The target was the excisionase-family DNA binding domain-containing protein of Selenomonas ruminantium.

Target sequence: MKVEKNILTVAEAACILSCSPHVIYRLIHSNALGAFKDAEGRPWRIPESCIKDYVASRMSNATSLK

Starting antibody Fv, numbered sequentially along each chain: VH: QVQLVQSGAEVKKPGSSVKVSCKASGGTFSTSYISWVRQAPGQGLEWMGGIDLINGYTNYAQKFQGRVTITADESTSTAYMELSSLRSEDTAVYYCARISDEDDDLFFFYWGRGTLVTVSS VL: DIQMTQSPSTLSASVGDRVTITCRASEGIYKYLAWYQQKPGKAPKLLIYKASNLQSGVPSRFSGSRSGTEFTLTISSLQPDDFATYYCQQALDYPLTFGGGTKVEIK

In silico complex, binder last:
């Protein structure tokens, strides 16, 4: 059985979104990007679906500016 | 040219608080990140916390959680660090540091000259 | 928290020597590492960011490299202006953390 990676680290999310890790933390803290921790003090985990939702939200906002 | 100008040296008694200021000139203050880093005599650099000026969100090192408050006033382009319940081991030089305007990574391109805070009875 | 273990803590060298300073991260930090130089009574000065990028105005005798979680600052030919303390800093995760420092002294 093949397991596909769809839960990302902050560094991986930063790479996909072409931004710094600091920006990923900003997006998580503002609730613009969905993420979770397994416990306090553990790394943020970012589902790939949350990245897609974030991108979709940005595209929708750009369309509404018209 | 980005410059960071810090408030002057302070002598404090144990149990009191200190508030150090860091006035920025040059660059774009409102989209930057300001950190506070301290250095006890003869010791290394210690990150205390920082503030993301885009949204006002702060992060603190756990050692200082509950004693440190970092704020900013955009109208004066000034960041502040307040440390409460001072002890002798808080005697240190306190630096403010700022990231580049061209990169959001937390690498500190600009540093204040430091503020010596001496805590003695 | 990501710990940065810096070695050596003190290094004695002569002008012209090749100097190598090492920082090891307790976990993967990719290239999110900076090197700073600090002289007595002065603020730190950024030398290298993103593990290997030389900051503007820094002499080319300074270089940085990465192998896994181990990062190296190299001064190819030590000059009198290079006697200072050097610190690494990781920029991947909060809290930001520094190495313990390496003091480079004249032999």
């Amino acid at each position: 059985m093949k397991v596909e990676k769809n839960i990302l680290t902050v560094a991986e999310a930063a790479c996909i979104l072409s931004c710094s890790p600091h920006v990923i933390y900003r997006l998580i803290h503002s609730n613009a990007l969905g993420a979770f921790k397994d416990a306090e003090g553990r790394p943020w985990r970012i589902p790939e679906s949350c990245i897609k939702d974030y991108v979709a939200s940005r595209m929708s906002n750009a369309t509404s500016l018209k | 040219q980005v410059q960071l100008v810090q408030s002057g040296a302070e002598v404090k008694k144990p149990g009191s608080s200190v508030k150090v200021s860091c006035k920025a000139s040059g660059g774009t203050f409102s989209t930057s990140y300001i950190s506070w880093v301290r250095q006890a005599p003869g010791q290394g650099l210690e990150w205390m916390g920082g503030i993301d000026l885009i949204n006002g969100y702060t992060n603190y090192a756990q050692k200082f959680q509950g004693r440190v408050t970092i704020t900013a006033d955009e109208s004066t382009s000034t960041a502040y660090m307040e440390l409460s319940s001072l002890r002798s081991e808080d005697t240190a030089v306190y630096y403010c540091a700022r990231i580049s305007d061209e990169d959001d990574d937390l690498f500190f391109f600009y540093w204040g000259r430091g503020t010596l805070v001496t805590v003695s009875s | 928290d990501i710990q940065m273990t810096q070695s050596p803590s003190t290094l004695s060298a002569s002008v012209g020597d090749r100097v190598t300073i090492t920082c090891r991260a307790s976990e993967g930090i990719y290239k999110y590492l900076a090197w700073y130089q600090q002289k007595p009574g002065k603020a730190p000065k950024l030398l290298i960011y993103k593990a290997s990028n030389l900051q503007s105005g820094v002499p080319s005798r300074f270089s940085g490299s990465r192998s896994g979680t181990e990062f190296t600052l190299t001064i190819s030919s030590l000059q009198p202006d290079d006697f200072a303390t050097y610190y690494c800093q990781q920029a991947l995760d909060y809290p930001l953390t520094f190495g313990g420092g390496t003091k480079v002294e004249i032999k």

All structures and binding effects here were computed, and would need experiments to confirm them.

The first mutant carried heavy-chain N55T in CDR-H2, where the asparagine only grazed target R26. Upon this substitution, the complex was predicted to form more readily, and the mutant replaced the starting design as the reference. T55 rested against R26, and this closer fit may have supplied the gain.

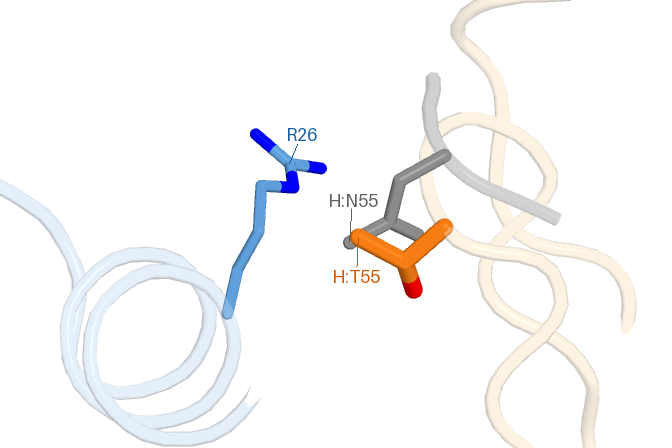
Heavy-chain N55T beside target R26, with the old side chain in gray, the new one in orange and target residues in blue. In every panel, a dashed line is a polar contact in that particular model; the text counts only contacts that most of the models share.

Light-chain Y94K replaced a CDR-L3 tyrosine that hydrogen-bonded to target H22 and lay against Y25. The mutant performed far worse than the reference in the predictions and was dropped. No reliable bound arrangement emerged. Lysine may have been a poor partner for the ring of Y25, or its positive charge may have been unwelcome there.

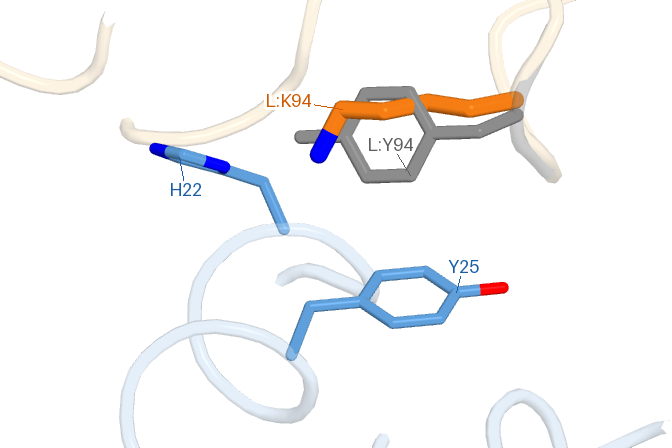
Light-chain Y94K, laid onto the earlier design's pose, with target H22 and Y25.

Heavy-chain T55E changed the threonine resting on target R26. There was reason to expect stronger binding, and this mutant became the reference. E55 reached target S30 as well as R26, while heavy-chain D52 gained a hydrogen bond to target H22 and heavy-chain Y57 met target Y25. An acid near an arginine is chemically reasonable, but E55 formed no salt bridge, so the benefit may have come from how the loop settled.

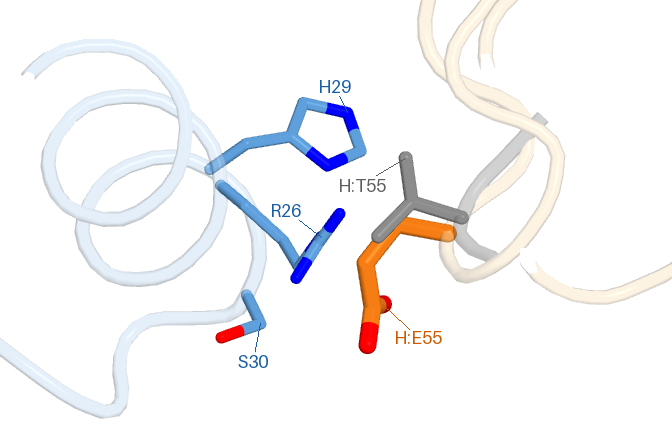
Heavy-chain T55E with target R26, H29 and S30.

Light-chain L92F altered a CDR-L3 leucine nestled against target A11 and P21. With phenylalanine in place, the antibody was predicted to bind far more loosely, so leucine stayed. The mutant could not be placed on the target with confidence. The larger, rigid ring probably did not fit this small nonpolar patch.

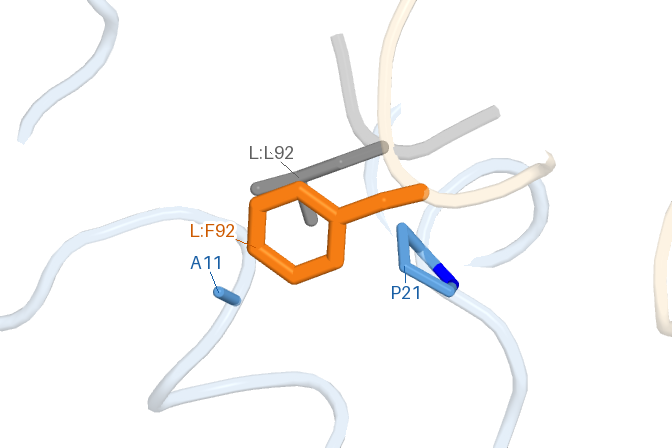
Light-chain L92F with target A11 and P21.

Light-chain Y94F removed the hydroxyl from the tyrosine that bonded to target H22 and leaned on Y25. The antibody carrying it matched the reference in predicted binding and was not taken forward. F94 kept the Y25 contact but lost the bond to H22, which gained heavy-chain Y57 as a partner. Heavy-chain D52 lost its packing against target R26, and heavy-chain D104 its backbone bond to target S20. The hydroxyl seemed dispensable in this setting.

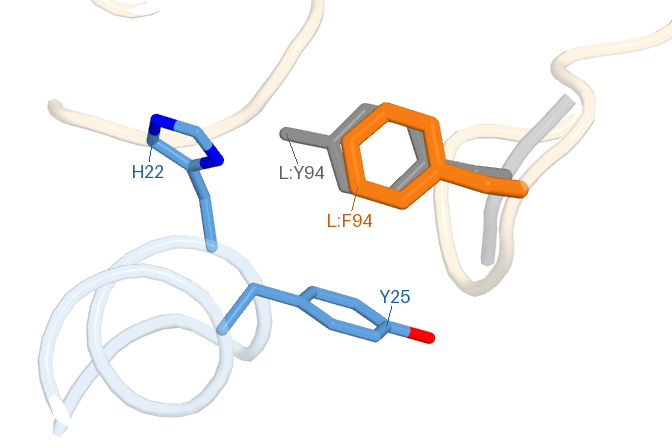
Light-chain Y94F with target H22 and Y25.

Heavy-chain E55S shortened the side chain lying against target R26 and S30. The computed outcome was no real change in binding, and E55 was retained. Serine hardly reached R26, and packing was lost between heavy-chain D52 and target R26 and between heavy-chain Y57 and target Y25. Neither the charge nor the reach of glutamate therefore seemed necessary, and the contacts left the preferences at this position unexplained.

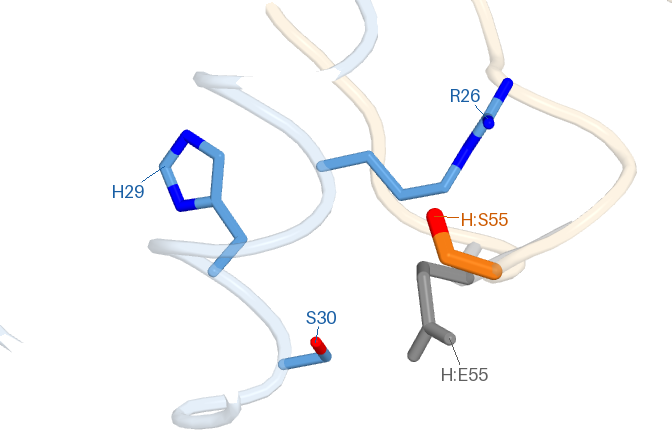
Heavy-chain E55S with target R26, H29 and S30.

Light-chain P95H replaced a CDR-L3 proline that had no lasting contact with the target. Upon this substitution, the modelled complex formed more readily, and the mutant became the reference. H95 made no stable contact either. However, its neighbour Y94 traded its hydrogen bond to target H22 for one to W44 and settled against H29. Heavy-chain Y57 bonded to target H22, and heavy-chain D104 lost its backbone bond to target S20. The effect was probably indirect, perhaps because removing proline let the loop adjust.

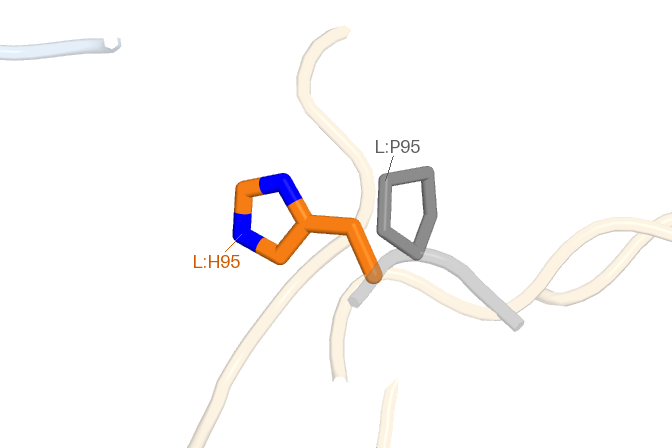
Light-chain P95H, with no target residue near enough to be drawn.

Heavy-chain D52G removed a CDR-H2 side chain that hydrogen-bonded to target H22 and lay against R26 in a salt bridge. The mutant was predicted to perform worse than the reference and was set aside. Glycine held no persistent contact, and heavy-chain E55, heavy-chain Y57 and light-chain Y94 lost packing against target S30, Y25 and H29, respectively. The aspartate likely anchored this region, although the flexibility of glycine could also have contributed.

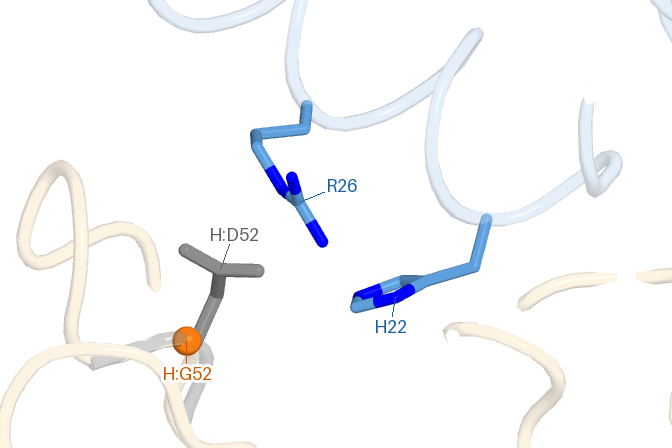
Heavy-chain D52G with target H22 and R26.

Heavy-chain D104F changed a CDR-H3 aspartate that touched target V23 and formed a salt bridge with R26. There was reason to expect weaker binding, so the reference stood. F104 lay against V23 and R26 and made a backbone hydrogen bond to target S20, and light-chain L92 gained one to target Y25. Heavy-chain Y57, however, lost contacts with target H22, Y25 and R26. Nonpolar bulk apparently could not replace a polar partner for the arginine.

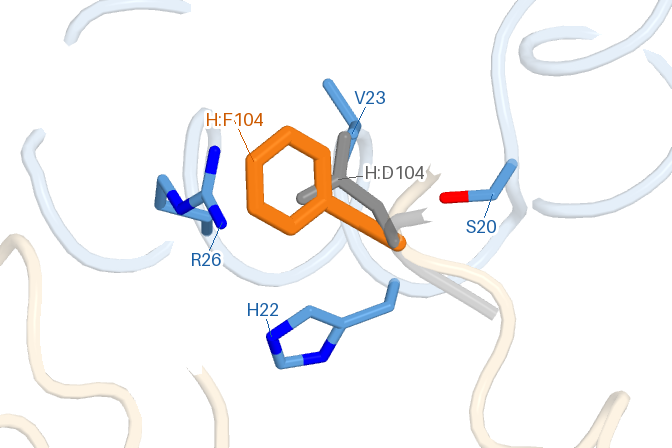
Heavy-chain D104F with target S20, H22, V23 and R26.

Heavy-chain L106R put a charge in place of the CDR-H3 leucine resting on target H22. With arginine installed, the antibody was predicted to bind about as before, and leucine was kept. R106 still lay against H22, plausibly through its aliphatic stem. Heavy-chain D105 and light-chain L92 gained contacts, while heavy-chain Y57 and light-chain Y94 lost hydrogen bonds, changes that may have offset one another.

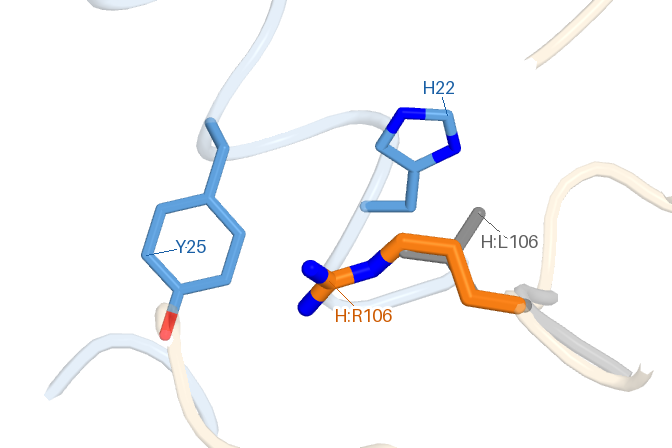
Heavy-chain L106R with target H22 and Y25.

Heavy-chain D104N neutralized the aspartate that met target V23 and paired with R26. The antibody carrying it equalled the reference in modelled binding, and D104 remained. Asparagine kept the V23 contact, hydrogen-bonded to R26 and added a backbone bond to target H22. Taken with the phenylalanine result, this suggested that a small polar partner for R26 mattered more here than a formal charge.

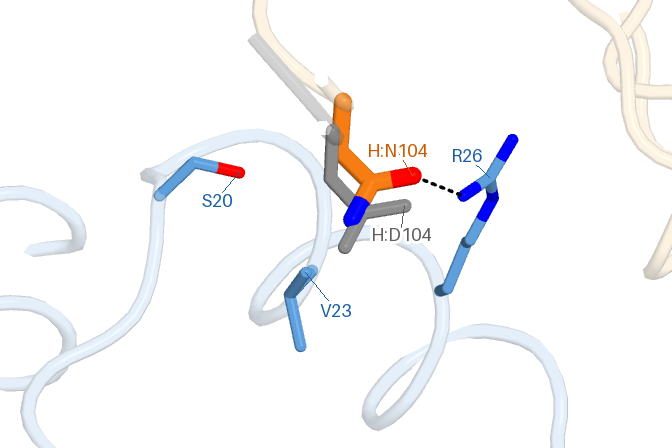
Heavy-chain D104N with target S20, V23 and R26.

Light-chain Y94E replaced the tyrosine, which by now lay against target Y25 and H29 and hydrogen-bonded to H29 and W44. The outcome was a predicted gain in binding, and the mutant became the reference. E94 preserved those hydrogen bonds and the Y25 packing, and both it and light-chain L92 gained backbone bonds to Y25. Heavy-chain Y57 lost its contacts with target H22 and Y25. The slimmer glutamate may have satisfied the same polar partners while letting the loop sit closer.

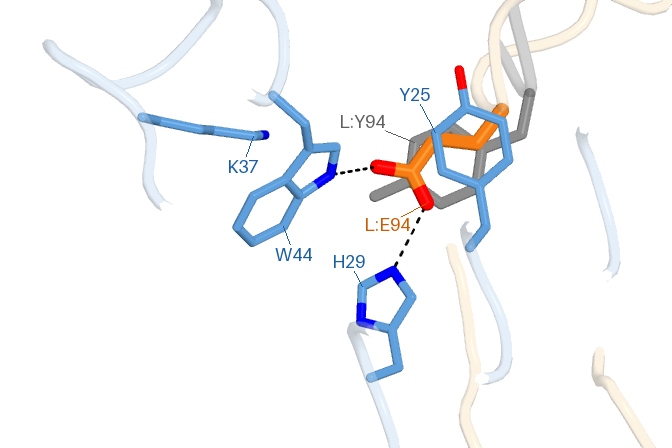
Light-chain Y94E with target Y25, H29, K37 and W44.

Light-chain E94W exchanged that glutamate, with its links to target Y25, H29 and W44, for a large aromatic residue. The mutant performed worse than the reference in the predictions and was not kept. W94 retained the packing and backbone bond with Y25, and heavy-chain D105 met target S20, but the hydrogen bonds to H29 and W44 disappeared. Their loss was the likely cost, since tryptophan has no side-chain oxygen to accept them.

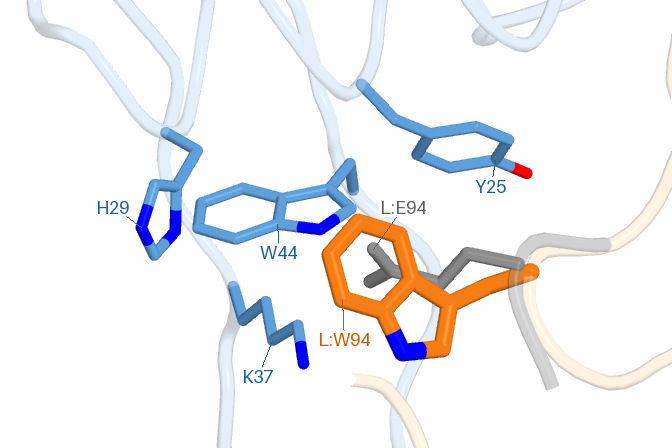
Light-chain E94W with target Y25, H29, K37 and W44.

Heavy-chain L106M offered a more flexible side chain where leucine touched target H22. Once it was introduced, the antibody was expected to bind much as before, and the reference was unchanged. M106 kept the H22 contact. In the heavy chain, D104 took over from D52 in packing against target H22, and D105 hydrogen-bonded to target S20. As with arginine, a long aliphatic segment seemed sufficient.

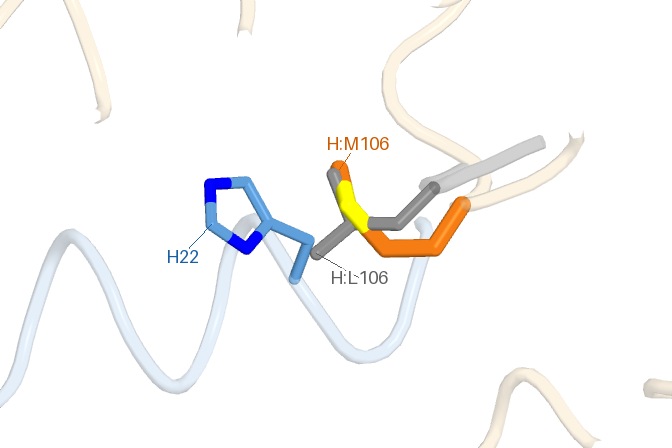
Heavy-chain L106M with target H22.

Light-chain E94I placed a branched, nonpolar residue where glutamate lay against target Y25 and bonded to Y25, H29 and W44. There was reason to expect much weaker binding, and glutamate stayed. I94 kept only the packing against Y25. Light-chain L92 also lost its backbone bond to Y25, and heavy-chain D52 its packing against target R26. Losing the backbone bonds on top of those to H29 and W44 may explain why isoleucine cost more than tryptophan.

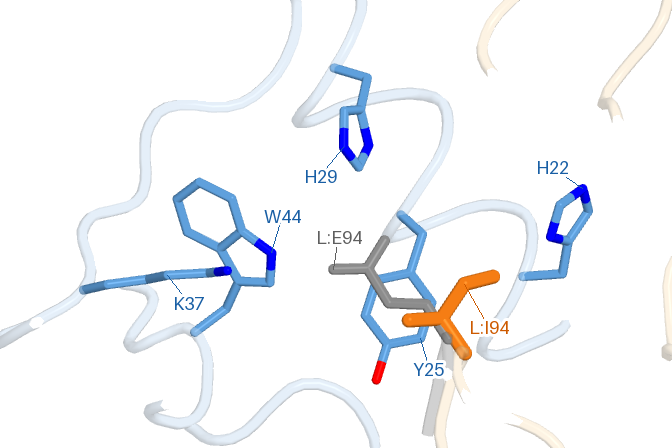
Light-chain E94I with target H22, Y25, H29, K37 and W44.

The best design combined heavy-chain N55E with light-chain Y94E/P95H. It was predicted to bind far better than the starting antibody, with moderate confidence in the modelled interface.

Final sequence: VH: QVQLVQSGAEVKKPGSSVKVSCKASGGTFSTSYISWVRQAPGQGLEWMGGIDLIEGYTNYAQKFQGRVTITADESTSTAYMELSSLRSEDTAVYYCARISDEDDDLFFFYWGRGTLVTVSS VL: DIQMTQSPSTLSASVGDRVTITCRASEGIYKYLAWYQQKPGKAPKLLIYKASNLQSGVPSRFSGSRSGTEFTLTISSLQPDDFATYYCQQALDEHLTFGGGTKVEIK

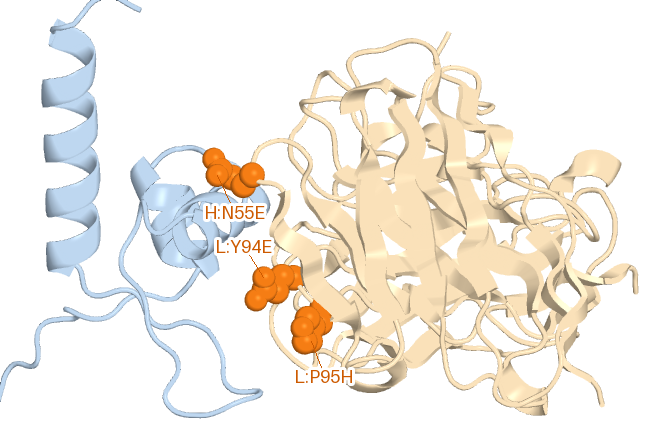
The whole final complex, with the target in pale blue, the antibody in pale orange and side chains that differ from the start as orange spheres.

Overall, the predictions favored a binder that met the target's helix from P21 to S30 with well-placed polar groups and close-fitting nonpolar ones. Target R26 was best served by the acid of heavy-chain D52 and by a small polar residue, aspartate or asparagine, at heavy-chain 104, with heavy-chain I54 and Y57 alongside. Target H22 lay against heavy-chain Y33, D52 and position 106, where leucine, methionine and arginine served about equally. Heavy-chain 55 did best with glutamate or serine.

On the light chain, Y30, Y32 and L92 covered target A11 and P21, and histidine was preferred to proline at 95 despite making no steady contact. With that histidine present, light-chain 94 did best as a glutamate bonded to target Y25, H29 and W44. The predictions argued against glycine at heavy-chain 52, phenylalanine at heavy-chain 104 and tryptophan in place of light-chain E94, and most strongly against phenylalanine at light-chain 92 and lysine or isoleucine at light-chain 94.